Side-chain substitutions in a minibinder against arsenate reductase

The target is arsenate reductase from Sphingomonadales: MKATIWHNPKCGTSRKTLAILEESGVDLTIIEYLKDGFNKEKLRQLIKEADMTPQSILRVRGTMAEELGLTKAGISEDAILDAMVQHPILVERPIVQTQKGVRLCRPQEKVHEIL

The starting design is a 93-residue minibinder: GEEEEEKIYKIVEEVFREVLEEQKKAGEPIKTPENADKFVEKLAKKLKKRGEEIKNIAEIVEDLLKIYLPGNPLMSEETRENLGEDVEDDYRQ

Computed backbone of the complex, before any changes:
């Protein structure tokens, strides 16, 4: 089984999710998304496959989300996605993709749903 | 109000100091990501056991990390923010 994790090594939830993946024996690809960023259409697809919205996966605490007006009612999904591409810190973590689906693994135990 | 917020801060600080001391005595100082994760787990668990509704855990923990672990090489601003959020997340599970 192949898995991809969009990982932040400074985040405990991200590290715990990674440990679960490493112990499961999957063929693992690790993307440090704060360094590599996101492609907009790939990010849109990941969010949709996770059954979420750009608003629901927006990282607000500790980011510039409020300063950029991204939390206001009526903000378009495209505006949030554009900001996430420009500022990857705005994306909640970790995101995991396998052949079974996509999950925001917060808490880390959600990764079991797609293993 | 402010009196309740100050009471909550003191509760979190008391538990924070207790866990920090326990971990130091166990030979697990917060100098590795693994020991930081153990600290988060213990702190969240003890805060749950108090049975009180505790607000603003992430902000309080971030502040306490800055006060009690000054100059700690693991504790960048981003790391403190992440650890504070981790405690609040574990507490709310």
């Amino acid at each position: 089984m192949k898995a991809t994790i969009w990982h932040n090594p400074k985040c405990g939830t991200s590290r715990k999710t990674l440990a679960i993946l490493e112990e499961s024996g999957v063929d693992l690809t690790i993307i440090e998304y704060l360094k590599d960023g996101f492609n907009k259409e790939k990010l849109r697809q990941l969010i949709k496959e996770a059954d979420m919205t750009p608003q629901s996966i927006l990282r607000v605490r500790g980011t510039m989300a409020e300063e950029l007006g991204l939390t206001k009612a009526g903000i378009s999904e495209d505006a949030i996605l554009d900001a996430m591409v420009q500022h990857p810190i705005l994306v909640e973590r970790p995101i995991v993709q396998t052949q079974k689906g996509v999950r925001l693994c917060r808490p880390q135990e959600k990764v079991h749903e797609i293993l | 109000g402010e009196e309740e917020e100050e009471k909550i801060y003191k509760i979190v600080e008391e538990v924070f100091r207790e866990v920090l001391e326990e971990q130091k005595k166990a030979g697990e100082p917060i100098k590795t990501p693994e020991n930081a994760d153990k600290f988060v787990e213990k702190l969240a668990k003890k805060l749950k056991k108090r049975g009180e509704e505790i607000k603003n855990i992430a902000e309080i923990v971030e502040d306490l990390l800055k006060i009690y672990l000054p100059g700690n090489p693991l504790m960048s601003e981003e790391t403190r923010e992440n650890l504070g959020e981790d405690v609040e997340d574990d507490y709310r599970q």

The site is rich in positive charge, with target K10, R59, R61, R93 and R106 on loops and target R15 and K16 on a helix. The binder meets it mainly through helix 4, with help from helices 2 and 3. All the complexes here are models, and the binding outcomes drawn from them are predictions, not measurements.

Each step alters the running best, which at first is the starting design. Target residues are always marked as such, and the rest are the binder's.

Step 1. What does E81S, in helix 4, do?

Prediction: Predicted binding is about the same, and the start remains the running best. E81 makes a backbone hydrogen bond with target R61 and rests against target G62, whereas the short serine hardly reaches them. New packing of E85 on target R61 may compensate, though E85 also loses its salt bridge to target R106.

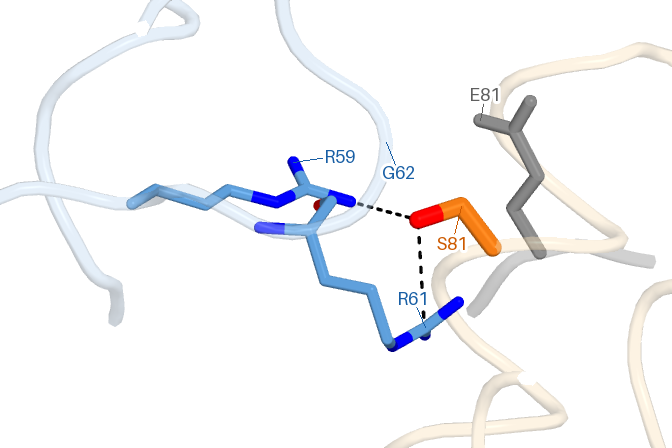
E81S is shown with target R59, R61 and G62, the old side chain in gray, the new in orange and the target's residues in blue. Throughout, dashed lines are the polar contacts of just the one model drawn; the text goes by what most predictions agree on, which may be fewer bonds.

Step 2. How does the charge reversal E59K, in helix 3, fare?

Prediction: The variant is level by the score and is set aside. Glutamate and lysine both only graze target R61, which probably explains why the charge matters so little.

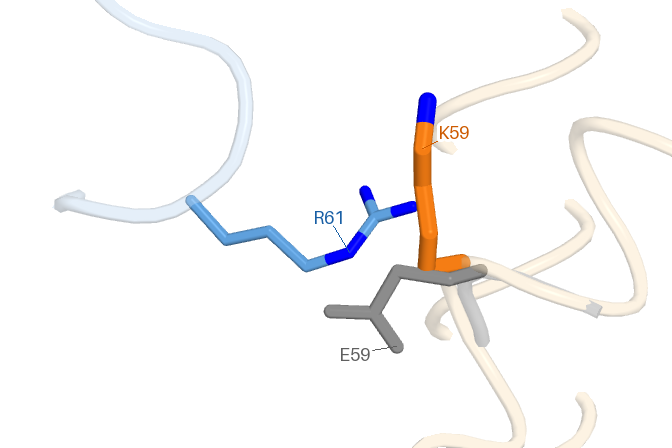
E59K is shown beside target R61.

Step 3. What follows from E62M, also in helix 3?

Prediction: Predicted binding hardly changes, so E62 stays. Methionine gives up the salt bridge to target R61 and finds no lasting contact, while E85 gains packing on that arginine. This bridge appears dispensable.

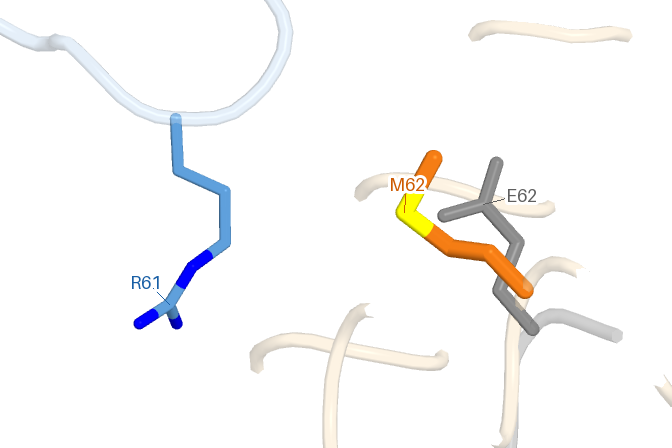
E62M is shown beside target R61.

Step 4. What is the effect of T79A, in helix 4?

Prediction: It is predicted to weaken binding and is dropped. T79 only brushes target K10, yet the alanine variant cannot be placed reliably on the target. The contacts do not explain the loss.

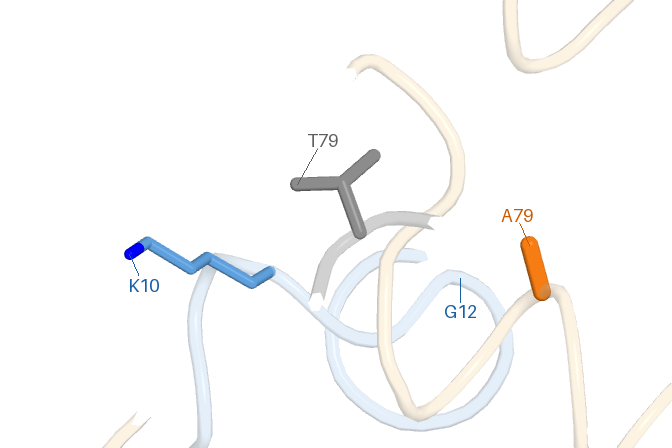
T79A is overlaid on the earlier design's pose, near target K10 and G12.

Step 5. How does E81R compare with the running best?

Prediction: The two are about even by the score, and the running best stands. Arginine keeps the packing on target G62 and hydrogen bonds to its backbone, but brings positive charge close to target R61. Meanwhile E59 gains a salt bridge to target R61, and E78 switches its bridge from target K10 to target R59. Gains and costs may cancel.

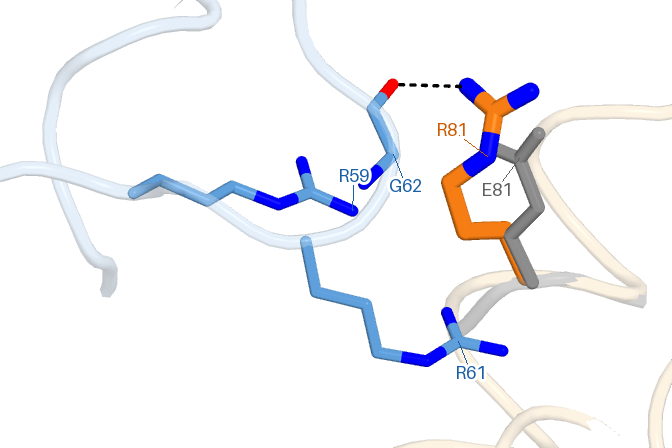
E81R is shown with target R59, R61 and G62.

Step 6. What does E81L do at the same position?

Prediction: Predicted binding is stronger, and this variant becomes the running best. Leucine retains the backbone hydrogen bond with target R61 and the contact with target G62, and adds packing against target R61. An arginine has a nonpolar stretch below its charged tip, and leucine plausibly suits that better than a small serine or either charged residue does.

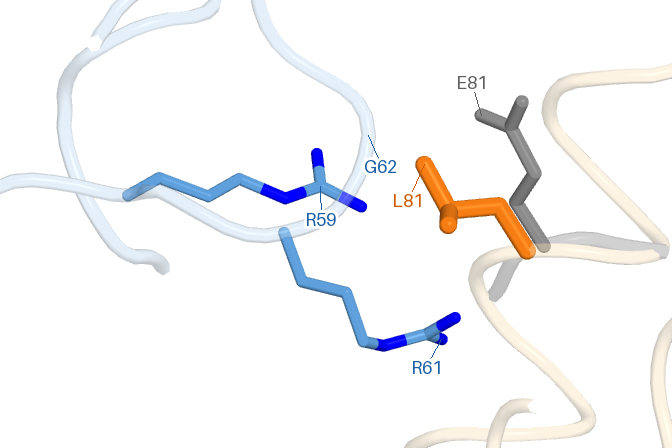
E81L is shown with target R59, R61 and G62.

Step 7. What happens with E85R, one turn along helix 4?

Prediction: The variant is far inferior by the score and is discarded. E85, although near target E92, forms salt bridges with target R59, R93 and R106. With arginine there, the model settles on no dependable arrangement. Repulsion from the target's arginine cluster is the likely cause.

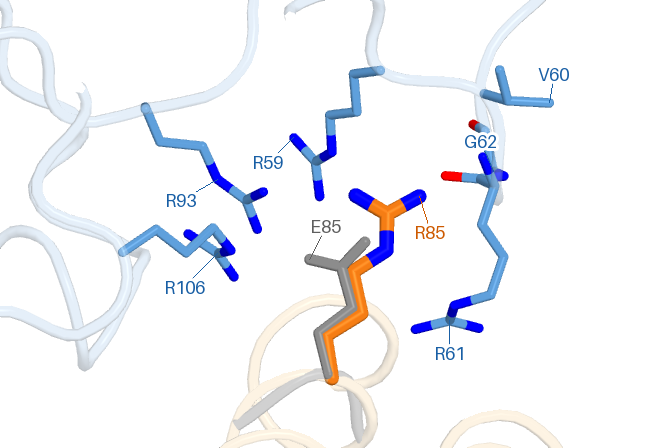
E85R is overlaid on the earlier design's pose, among target R59, V60, R61, G62, R93 and R106.

Step 8. How do P33Y, in helix 2, and N82Q, in helix 4, fare together?

Prediction: Predicted binding is essentially unchanged, and neither is kept. Tyrosine preserves proline's contact with target R15 and also reaches target K10. Glutamine still lies against target K10 and C11 and hydrogen bonds to target R93, but lacks asparagine's bonds to target R59 and the backbone of target K10. One substitution could be masking the other.

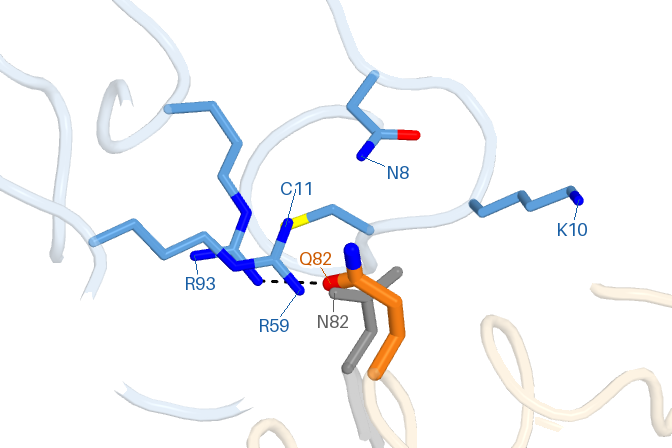
N82Q is shown with target N8, K10, C11, R59 and R93.

Step 9. What comes of shortening a side chain with E85D?

Prediction: It is predicted to strengthen binding and joins L81 in the running best. Aspartate keeps the salt bridge to target R93 and trades those to target R59 and R106 for one to target R61. It also no longer sits close to target E92. The shorter acid may thus retain attraction with less repulsion, enough to outweigh the bridge that E78 loses to target K10.

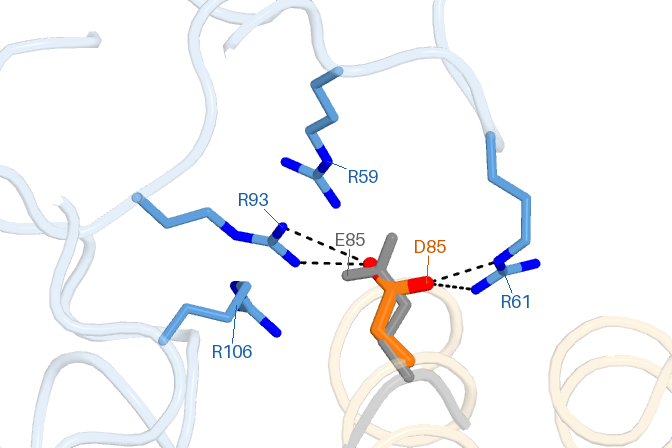
E85D is shown with target R59, R61, R93 and R106.

Step 10. What do E59W and T79E do as a pair?

Prediction: The pair roughly ties with the running best by the score and is left behind. Tryptophan now leans on target R61 and glutamate on target K10, where the old residues made only glancing contact. Added contact need not bring a predicted gain.

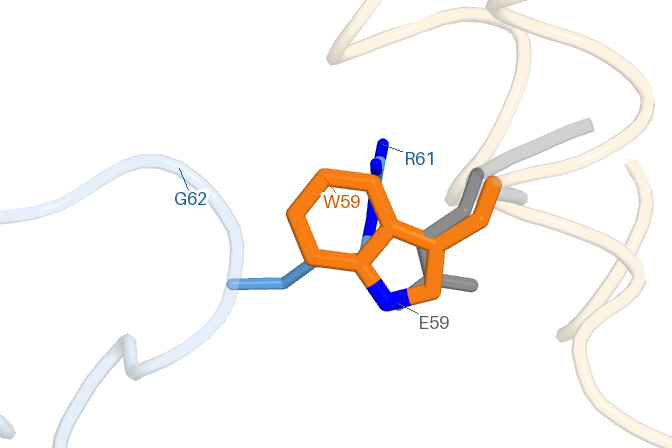
E59W is shown with target R61 and G62.

Step 11. What is the effect of Q93N, at the binder's C terminus?

Prediction: Predicted binding holds steady, and Q93 stays. Glutamine rests on target P107, which the shorter asparagine scarcely reaches, so this contact seems to contribute little.

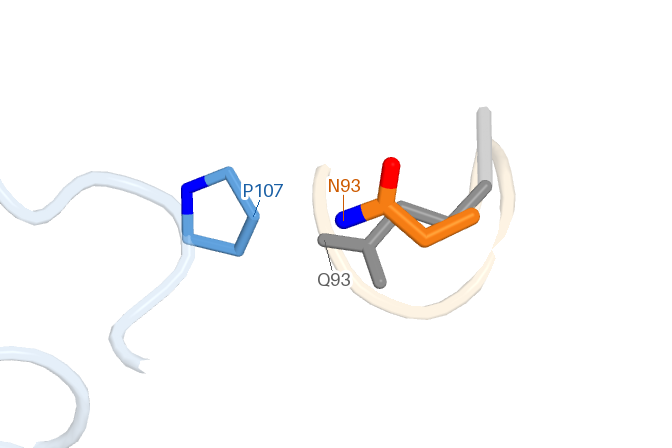
Q93N is shown beside target P107.

Step 12. How does E59K fare together with S76D, in the loop before helix 4?

Prediction: The variant is far superior by the score, and both substitutions enter the running best. K59, like the glutamate before it, only skims target R61. Serine hardly met target K10, but aspartate packs against it and forms a salt bridge. Since E59K alone made no difference in step 2, the new charge pair is the likelier source of the gain, although that comparison used an earlier design.

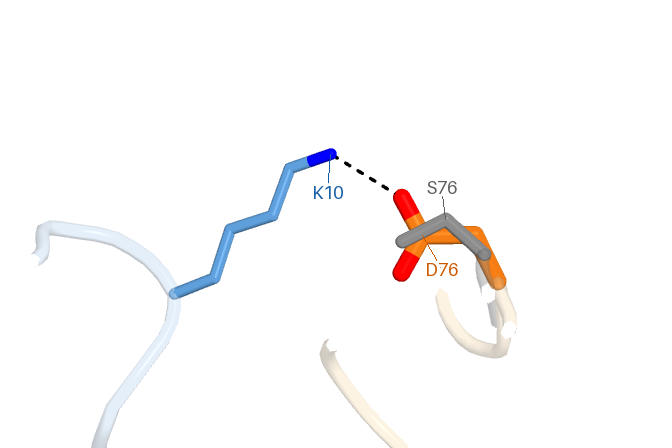
S76D is shown beside target K10.

Step 13. What does A58L, in helix 3, do?

Prediction: Predicted binding is much weaker, so A58 stays. Both residues touch target R61, but with leucine that arginine loses its salt bridge to E62 and its backbone hydrogen bond with L81, and pairs with D89 instead. The extra bulk probably displaces it. Losing the E62 bridge was tolerated in step 3, which points to the wider rearrangement as the cost.

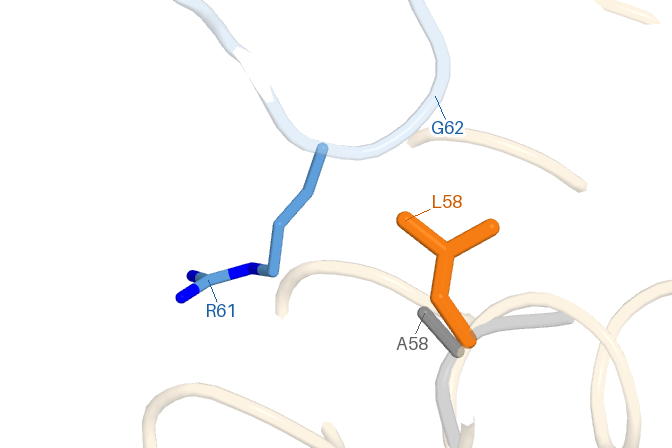
A58L is shown with target R61 and G62, the old binder overlaid on the new pose.

Step 14. What happens when N82Q and D85E each lengthen a side chain by one carbon?

Prediction: Together they are predicted to weaken binding greatly, and neither is adopted. Glutamine bonds to the backbone of target C11, giving up asparagine's hydrogen bonds to target K10, R59 and R93. Glutamate bridges target R93 and R106 but merely packs against target R61, and E78 loses its hydrogen bond to target N8. D85E reverses step 9, so it probably contributes, but the blame cannot be divided.

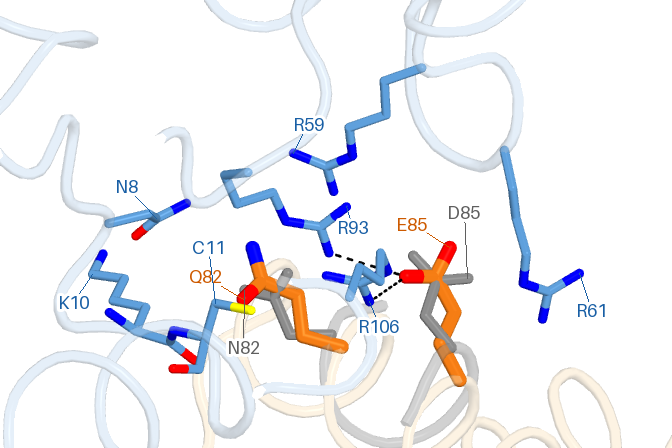
N82Q and D85E are shown with target N8, K10, C11, R59, R61, R93 and R106.

Step 15. How does N82L compare?

Prediction: By the score it is far inferior, and N82 is retained. The modelled complex is too uncertain to read contacts from. Leucine is close to asparagine in size, but its side chain cannot hydrogen bond, so the loss likely reflects unsatisfied partners at target R59, R93 and the backbone of target K10.

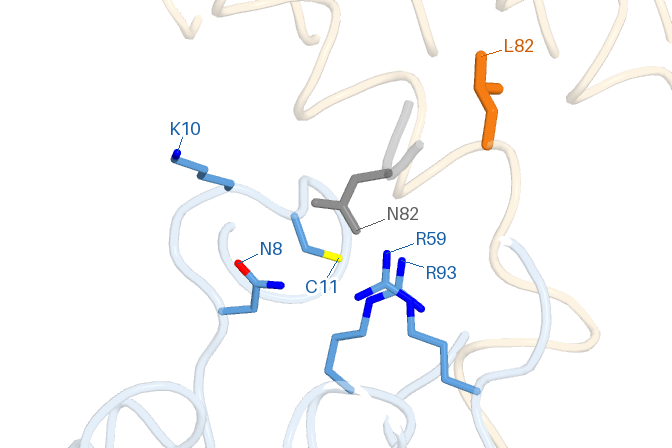
N82L is overlaid on the earlier design's pose, among target N8, K10, C11, R59 and R93.

Step 16. What follows from D89Q, late in helix 4?

Prediction: Predicted binding is stronger, and the substitution is carried forward. Aspartate's salt bridge to target R106 gives way to a hydrogen bond with target T13 and packing on target P107. Even at a positive site, a longer neutral side chain can apparently do better than an acid by reaching other partners.

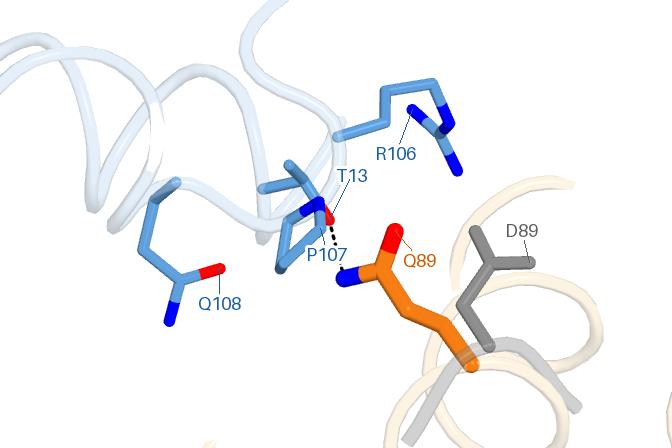
D89Q is shown with target T13, R106, P107 and Q108.

The best design overall carries E59K, S76D, E81L, E85D and D89Q. Its interface is modelled with confidence, and its predicted binding is far stronger than that of the start.

Its sequence is: GEEEEEKIYKIVEEVFREVLEEQKKAGEPIKTPENADKFVEKLAKKLKKRGEEIKNIAKIVEDLLKIYLPGNPLMDEETRLNLGDDVEQDYRQ

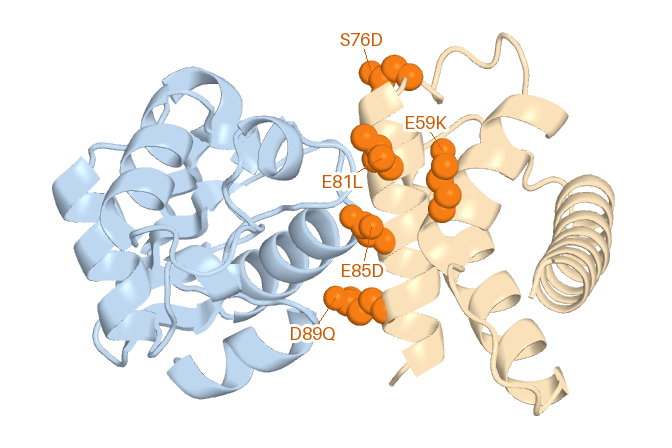
The final complex is shown with the target in pale blue, the binder in pale orange and the side chains that differ from the start as orange spheres.

Against this target, the predictions favor an interface carried by helix 4, with short polar side chains at its center: asparagine at 82, hydrogen bonding to target K10, R59 and R93, and aspartate at 85, between target R61 and R93. Around them they favor leucine at 81 against target R61 and G62, glutamine at 89 toward target T13 and P107, and probably aspartate at 76 beside target K10. D37, E78 and D86 also make polar contacts, but their importance is untested.

The predictions tolerate the substitutions tried at 59, 62 and 93. They disfavor a positive charge at 85, a nonpolar leucine at 82, lengthening 82 and 85 together, alanine at 79, and bulk at 58, where a small side chain appears to leave target R61 room to meet its other partners.